Scientist: Which surface of the target does this nanobody cover?

Colleague: The target is a DUF3263 domain-containing protein from Rhodococcus. The nanobody covers its N-terminus, a face of the helix that follows, and a nearby loop leading into another helix. The patch mixes hydrophobic and charged side chains.

Scientist: Here is the target sequence: MTREELDMLDFAVKWAPFGGGDEHILPEFGIFPAVFYRRLQRLLARHATVDDSVRLRLDELCTNKLAPAPTGRKRSYSRVRTARSSTSPARTR

And this is the starting nanobody: QLQLVESGGGLVQAGGSMRLSCAASRNIEYYQLGWHRQAPGKQRELVAKILASLPTYADSVKGRFTISRDNTKNTVYLQMNSLKVEDTAVYYCAAKDLNTSETYWGQGTQVTVSS

This is the structural model for those sequences.
């Protein structure tokens, strides 16, 4: 496991209870959310050392984030965006 | 070879608190850290573990025990509050390598909770 993989896992476990930290991904990792979740999904498959309950929860998150939009592309109107960035989890480790 | 040394055990009254420490001989960043315990005549059981920043607890200790890690000091901690007589055991520090799955163990520290 590389440092970047460990940092991605740590980020994911912190933000998963909040539905992910999508608006923080580009600033923190320099990649778009879709790329992040694809890499996270591959990381989880590559490293069997991740606990099964954590893997299941994060796989569900990745699947939800990578799924096609239910009625096509809705991002062209952004009037319903959750501003989750104002409620950041503490990083006290 | 990763070496782990526990400290902080001893005698405490029921309802009291105690903090265990585990010093590692090298960087613990790429390890899942944990605490296990073994009471006399019983099998060793998981108490708490921490993967990156995510803790997991056995049901018997939820709300009373807190696992934490300080990677800059290569140390993992177990804060034990509201101690009960049934918490009496030898407590072992464990580190699971996230790349190899190999687990390293400390020698244990005795915790005795008296009524």
């Amino acid at each position: 496991m590389t440092r970047e993989e460990l940092d991605m896992l740590d980020f994911a476990v912190k933000w998963a209870p909040f539905g992910g930290g999508d608006e923080h991904i580009l600033p923190e990792f320099g990649i778009f959310p879709a790329v992040f979740y694809r890499r996270l999904q591959r990381l989880l498959a590559r490293h069997a050392t991740v606990d099964d309950s954590v893997r299941l929860r994060l796989d569900e998150l990745c699947t939800n984030k990578l799924a096609p939009a239910p009625t096509g592309r809705k991002r062209s109107y952004s009037r319903v965006r959750t501003a989750r960035s104002s409620t950041s989890p503490a990083r006290t480790r | 070879q990763l070496q782990l040394v526990e400290s902080g055990g001893g005698l405490v009254q029921a309802g009291g608190s105690m903090r265990l420490s585990c010093a590692a001989s090298r960087n613990i960043e790429y390890y899942q850290l944990g605490w296990h315990r073994q009471a006399p005549g019983k099998q060793r059981e998981l108490v708490a573990k921490i993967l990156a920043s995510l803790p997991t607890y056995a049901d018997s200790v939820k709300g009373r025990f807190t696992i934490s890690r300080d990677n800059t000091k290569n140390t993992v901690y177990l804060q034990m509050n509201s101690l009960k007589v049934e918490d009496t055991a030898v407590y072992y520090c464990a580190a699971k390598d996230l790349n190899t799955s190999e687990t390293y163990w400390g020698q244990g520290t005795q915790v005795t909770v008296s009524s």

How do they meet?

Colleague: All structures and binding outcomes here come from computation, not experiment. Numbering is sequential along each chain rather than by an antibody scheme. In the binder's CDR1, E29 forms a salt bridge with target R3, and Y30 lies over the target's first residues. In CDR2, K49 pairs with target D51, while residues 51 to 54 meet target L9, D10, V13 and V54. In CDR3, K96, L98 and N99 engage target M1 and T49. Each trial is compared with the baseline, the best design so far.

Scientist: What happens with N99→M in CDR3?

Colleague: The variant is less likely to bind, by the model. Binder N99 rests against target M1 and hydrogen-bonds to its backbone. Methionine has no amide to make that bond, which may be the cost, though the variant has no reliable pose to inspect.

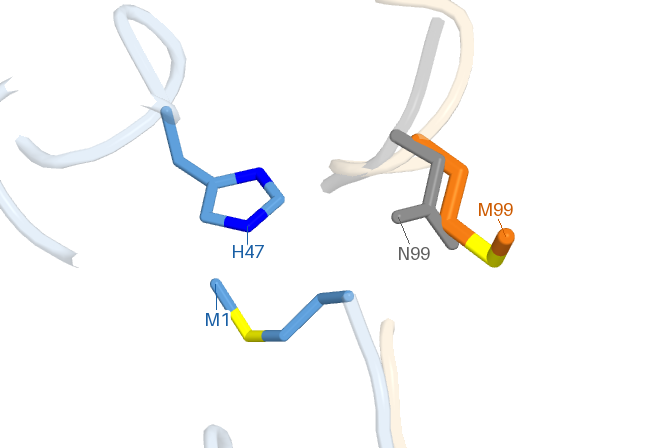
The N99→M variant is laid onto the earlier pose, with the old side chain gray, the new one orange, and target M1 and H47 blue. These views use one predicted model apiece and draw its polar contacts as dashes; some don't hold up in repeat predictions, and the text doesn't count them.

Scientist: And L51→K in CDR2?

Colleague: The model rates it less likely to bind. Binder L51 sits against target L9 and V54, both hydrophobic. The lysine variant cannot be placed with confidence, but burying a charge between those side chains is probably unfavorable.

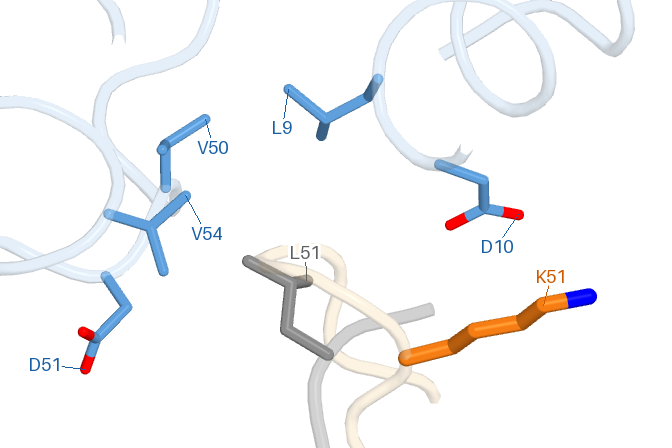
Binder swap L51→K is shown with target L9, D10, V50, D51 and V54.

Scientist: What about S101→G in CDR3?

Colleague: That makes binding more likely in the prediction, and it becomes the baseline. Serine and glycine both only graze target T49. Elsewhere, binder Q32 gains a hydrogen bond to target D51, and binder K96 gains a salt bridge to the same residue. Glycine allows more backbone shapes, so it may let the loop settle differently.

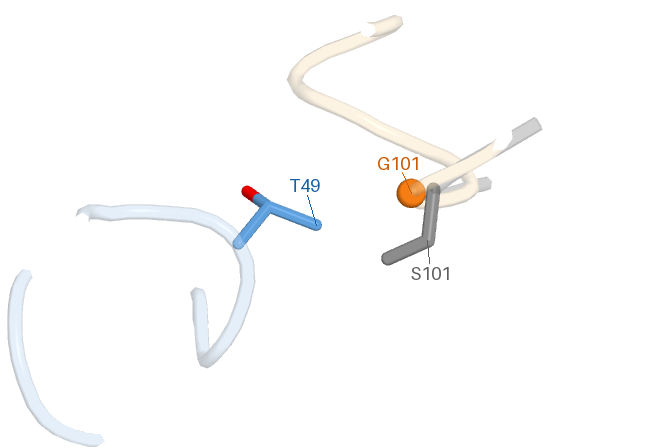
Binder swap S101→G is shown beside target T49.

Scientist: How does A52→R in CDR2 fare?

Colleague: It is far less likely to bind, by the model. Binder A52 lies against target D10, so arginine might seem a natural partner, yet no dependable pose emerges. A long, charged side chain may be hard to fit this close to the helix.

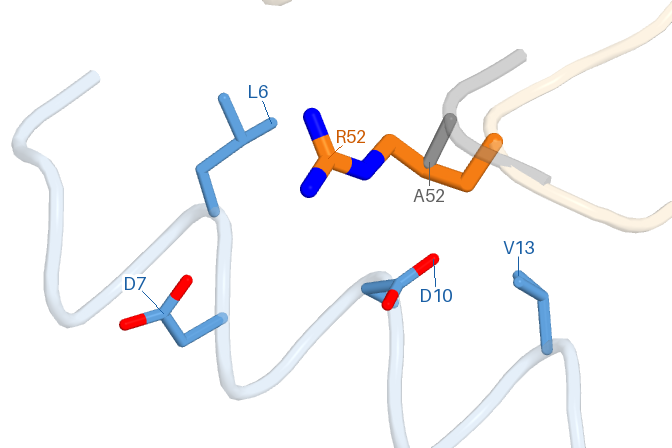
Binder swap A52→R appears with target L6, D7, D10 and V13.

Scientist: And L54→I in the same loop?

Colleague: Predicted binding becomes less likely. Both side chains contact target V13, but binder E29 loses its packing against target L6. Isoleucine branches nearer the backbone and might shift how the binder sits, though the local contacts don't explain the drop.

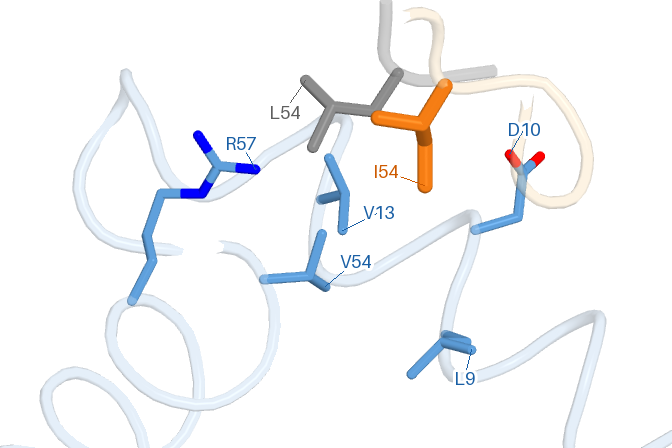
Binder swap L54→I is drawn with target L9, D10, V13, V54 and R57.

Scientist: What if A52→V comes together with D97→S in CDR3?

Colleague: The pair is more likely to bind, by the model, and both swaps join G101 in the baseline. Binder V52 contacts target D10 as alanine does, and binder position 97 only brushes target T49 before and after. Valine may fill the space beside the helix better, or removing a negative charge may help CDR3. This trial cannot separate the two.

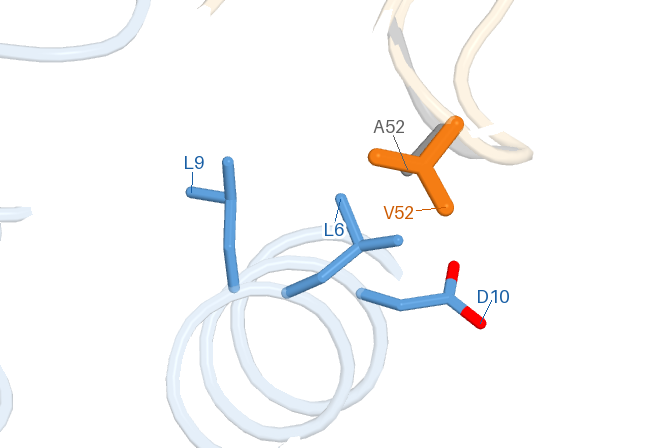
Binder swap A52→V is shown with target L6, L9 and D10.

Scientist: What does L98→T do in CDR3?

Colleague: It leaves the design far less likely to bind in the model. Binder L98 packs against target M1 while its backbone hydrogen-bonds to target T49. The threonine variant has no trustworthy placement. Its shorter, more polar side chain probably covers the methionine poorly.

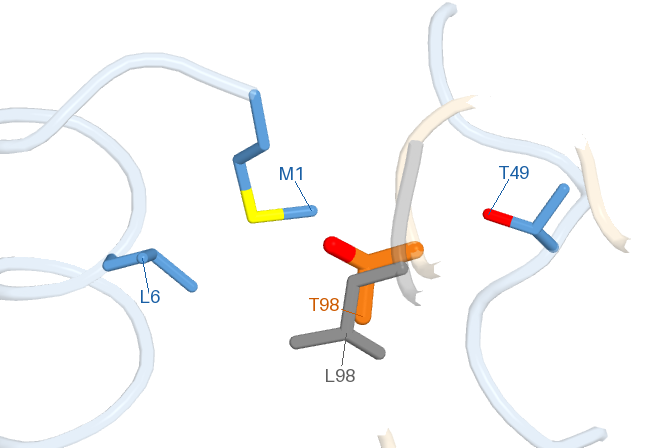
Binder swap L98→T appears with target M1, L6 and T49.

Scientist: And N99→L next door?

Colleague: By the model, binding is far less likely. The baseline's N99 hydrogen-bonds to the backbone of target M1, and leucine, though similar in size, cannot do that with its side chain. The pose is uncertain, but this and the methionine swap suggest that the position needs a polar group.

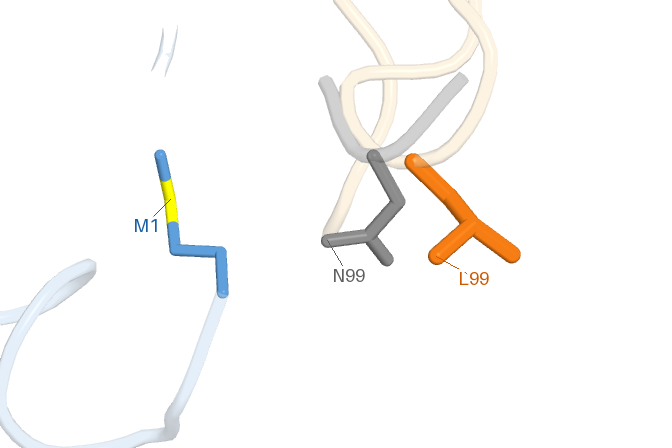
The N99→L variant is laid onto the earlier pose beside target M1.

Scientist: What comes of K49→H in CDR2?

Colleague: It is about as likely to bind as the baseline, by the model, so lysine stays. Binder K49 forms a salt bridge with target D51, whereas histidine makes no lasting contact. Binder K96 loses its bridge to D51 as well. These charge pairs apparently add little, perhaps because water competes for them.

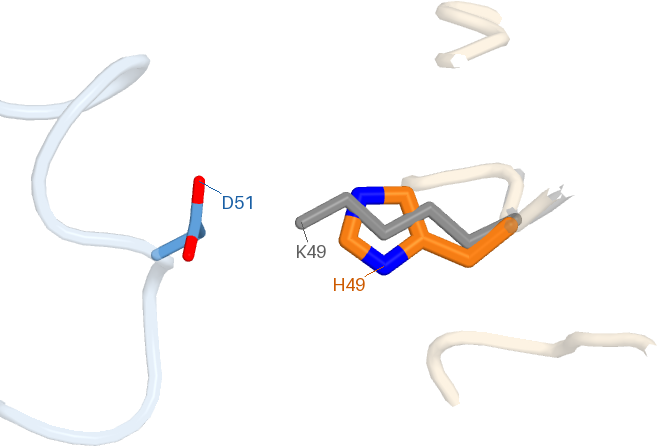
Binder swap K49→H is shown with target D51.

Scientist: What about reversing a charge in CDR3, with K96→E?

Colleague: The predicted likelihood of binding is essentially unchanged, and the baseline stands. Binder K96 lies against target T49, hydrogen-bonds to its backbone and pairs with target D51. Glutamate keeps only a faint touch on T49. The lysine's contacts therefore seem dispensable, however convincing they look in a structure.

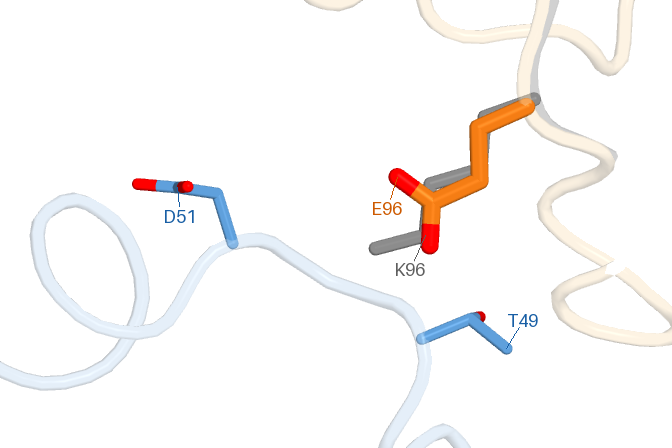
Binder swap K96→E is drawn with target T49 and D51.

Scientist: How does G101→Y turn out?

Colleague: The model finds it less likely to bind. Where glycine hardly reaches target T49, tyrosine packs against target A48 and T49. Binder V52 also gains contact with target L9, and binder L54 with target V54, while binder K96 loses its hydrogen bond and salt bridge. Given the previous trial, those losses are a doubtful explanation. The loop may simply benefit more from glycine's flexibility than from extra packing.

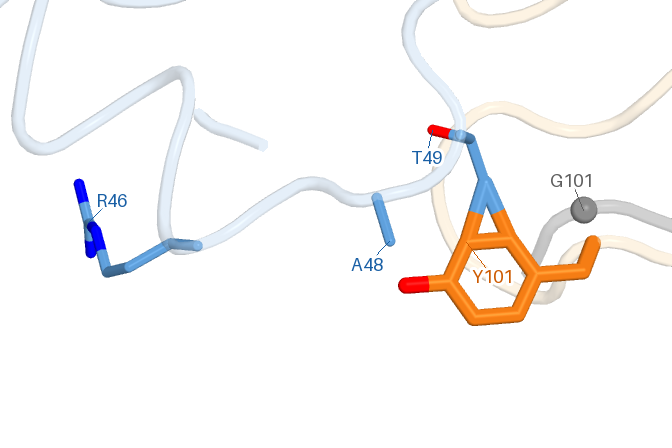
Binder swap G101→Y appears with target R46, A48 and T49.

Scientist: Suppose S53→A in CDR2 is combined with L98→Y in CDR3.

Colleague: That design is far less likely to bind, by the model. In the baseline, binder S53 hydrogen-bonds to target D10 and binder L98 covers target M1. Alanine lacks the hydroxyl, and tyrosine may be too bulky for the leucine's place. With no credible pose, either swap or both could be responsible.

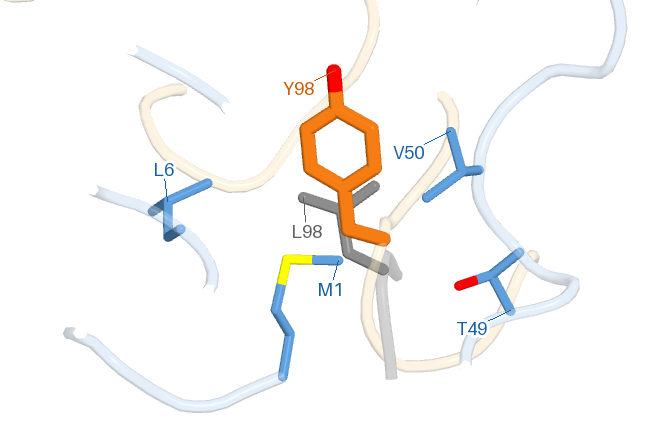
Binder swap L98→Y is shown with target M1, L6, T49 and V50.

Scientist: And S53→K alone?

Colleague: Binding becomes far less likely in the prediction. Lysine could in principle pair with target D10, but the model finds no convincing arrangement. Serine's short hydroxyl probably meets that carboxylate at a distance too tight for a long side chain.

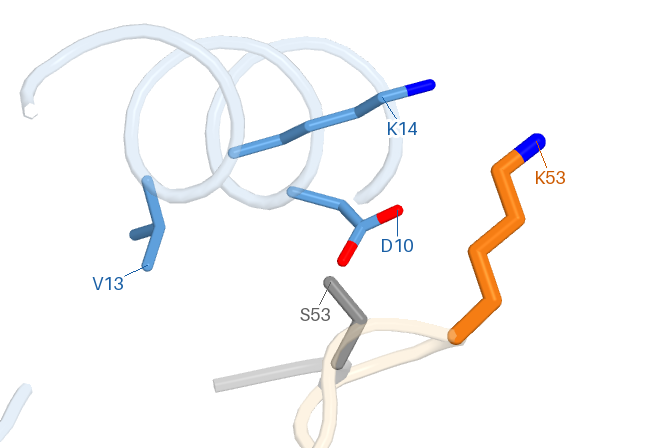
Binder swap S53→K is drawn with target D10, V13 and K14.

Scientist: What does K49→R give?

Colleague: A design that is less likely to bind, by the model. Arginine keeps the salt bridge that binder K49 makes with target D51, so the contacts don't account for the result. Since histidine is tolerated, arginine's long reach and broad charged tip may be the difficulty.

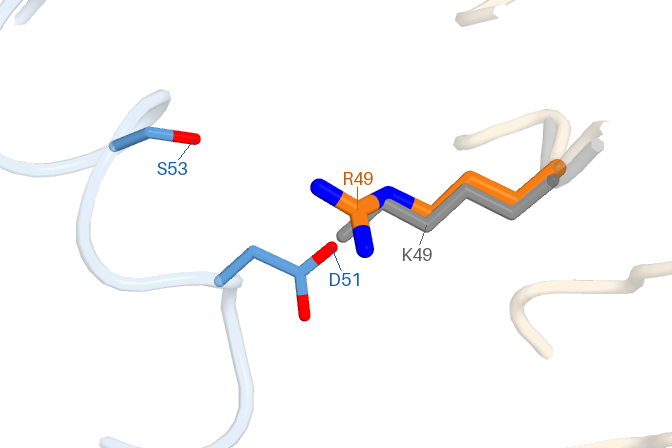
Binder swap K49→R appears with the target's D51 and S53.

Scientist: How about L98→I with N99→S?

Colleague: Together they make modelled binding far less likely. Binder I98 still contacts target M1 and bonds through its backbone to target T49, and binder S99 keeps the hydrogen bond to M1's backbone. The losses lie elsewhere. Binder Y30 gives up its contact with target T2 and its bond to the backbone of target R3, and binder K96 loses its bond to T49's backbone. The pair may shift the binder against the target's N-terminus.

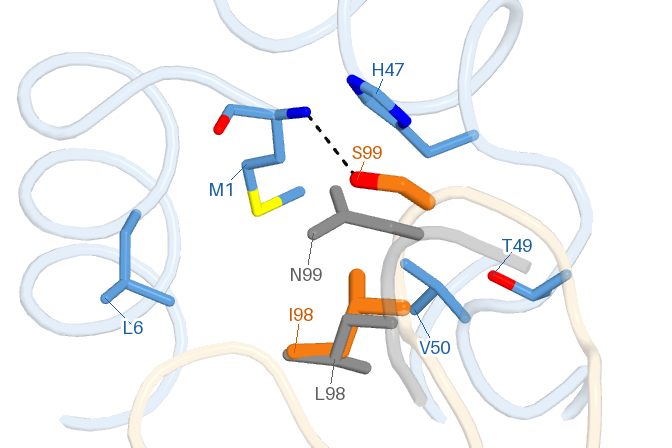
Binder swaps L98→I and N99→S are shown with target M1, L6, H47, T49 and V50.

Scientist: What happens with Y30→I in CDR1 plus K96→Y?

Colleague: The model judges this far less likely to bind. Binder Y30 spreads over target M1, T2 and L6 and hydrogen-bonds to the backbone of target R3, whereas isoleucine just skims M1. Binder Y96 keeps the packing and hydrogen bond at target T49 but has no salt bridge to target D51. Because position 96 tolerates glutamate, losing Y30 is the likelier cause, although this trial does not isolate it.

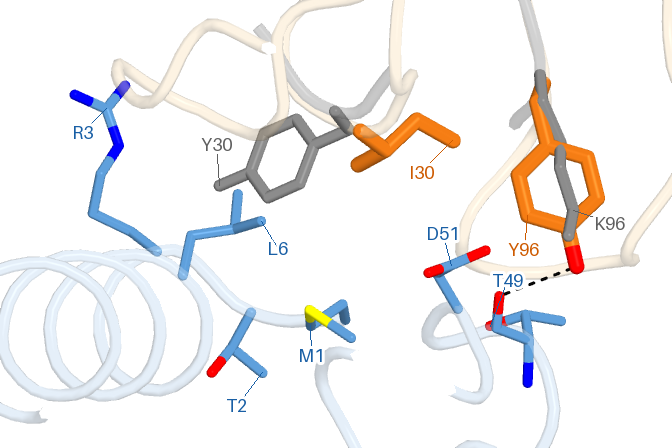
Binder swaps Y30→I and K96→Y appear with target M1, T2, R3, L6, T49 and D51.

Scientist: And S53→W together with L54→W?

Colleague: They are predicted to make binding far less likely. The baseline's S53 bonds to target D10 and its L54 rests on target V13, but the variant has no well-defined pose. Adjacent tryptophans probably crowd the helix, and the serine hydroxyl is gone too. Their separate effects are unknown.

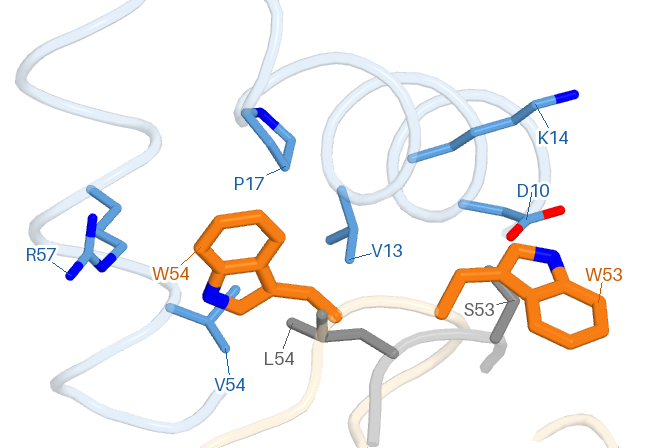
Binder swaps S53→W and L54→W are drawn with target D10, V13, K14, P17, V54 and R57.

Scientist: What about L98→V with N99→S?

Colleague: This pair is far less likely to bind, by the model. Binder L98 and N99 both hold target M1 in the baseline, and their replacements cannot be positioned reliably. Valine, like threonine and isoleucine, branches close to the backbone and may fit poorly at 98, but the shorter side chain at 99 could contribute as well.

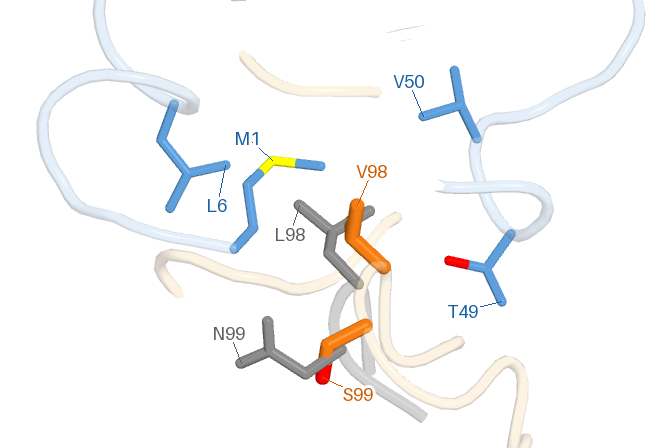
Binder swaps L98→V and N99→S are shown with target M1, L6, T49 and V50.

Scientist: How does V52→L in CDR2 fare?

Colleague: It is more likely to bind, by the model, and becomes the baseline. Binder V52 packs only against target D10, while leucine also reaches target L6 and L9. Binder Y30 loses its contact with target T2, but the added hydrophobic packing along the helix plausibly outweighs that.

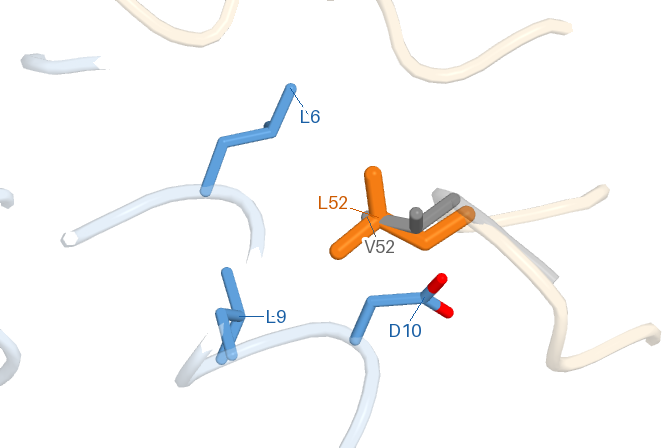
Binder swap V52→L appears with target L6, L9 and D10.

Scientist: Which design ranks best overall?

Colleague: The one that differs from the start by A52→L, D97→S and S101→G. By the model it is far more likely to bind than the starting nanobody, with moderate confidence in the predicted interface.

Its sequence is: QLQLVESGGGLVQAGGSMRLSCAASRNIEYYQLGWHRQAPGKQRELVAKILLSLPTYADSVKGRFTISRDNTKNTVYLQMNSLKVEDTAVYYCAAKSLNTGETYWGQGTQVTVSS

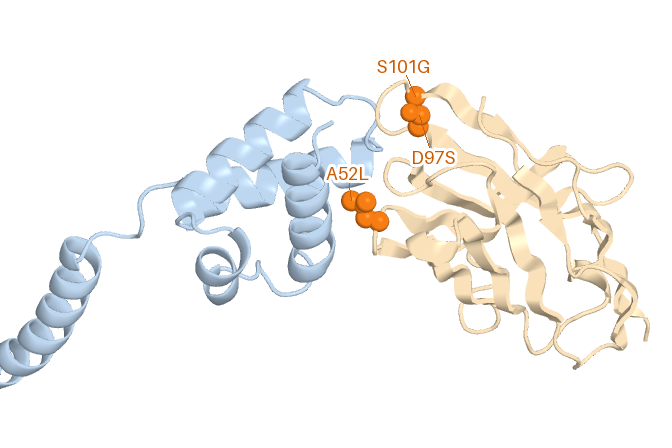
The final complex shows the target in pale blue, the binder in pale orange, and the side chains that differ from the start as orange spheres.

Scientist: So what does this target want from a binder?

Colleague: The predictions favor a close, mostly hydrophobic fit along its first helix. That means leucine at binder position 52 against target L6, L9 and D10, leucine at 51 against target V54, and leucine at 54 against target V13. Among them, a small hydrogen-bonding serine at 53 meets target D10.

At the target's N-terminus, they favor binder L98 to cover target M1 and the polar N99 to bond with its backbone. The aromatic binder Y30 appears to belong there too, though that evidence comes from a paired swap. Glycine is preferred at binder position 101, while serine at 97 is carried along without separate evidence. The salt bridges from binder K49 and K96 to target D51 seem to matter little.

The predictions argue against long positive side chains at binder positions 51 to 53, even near the acidic target D10, and against arginine at 49, hydrophobic replacements at 99 and tyrosine at 101. Every variant that trades binder L54 or L98 for an aromatic side chain, or one branched near the backbone, also ranks lower. On this surface, the model seems to reward side chains that fit the available shape more than those that offer an opposite charge.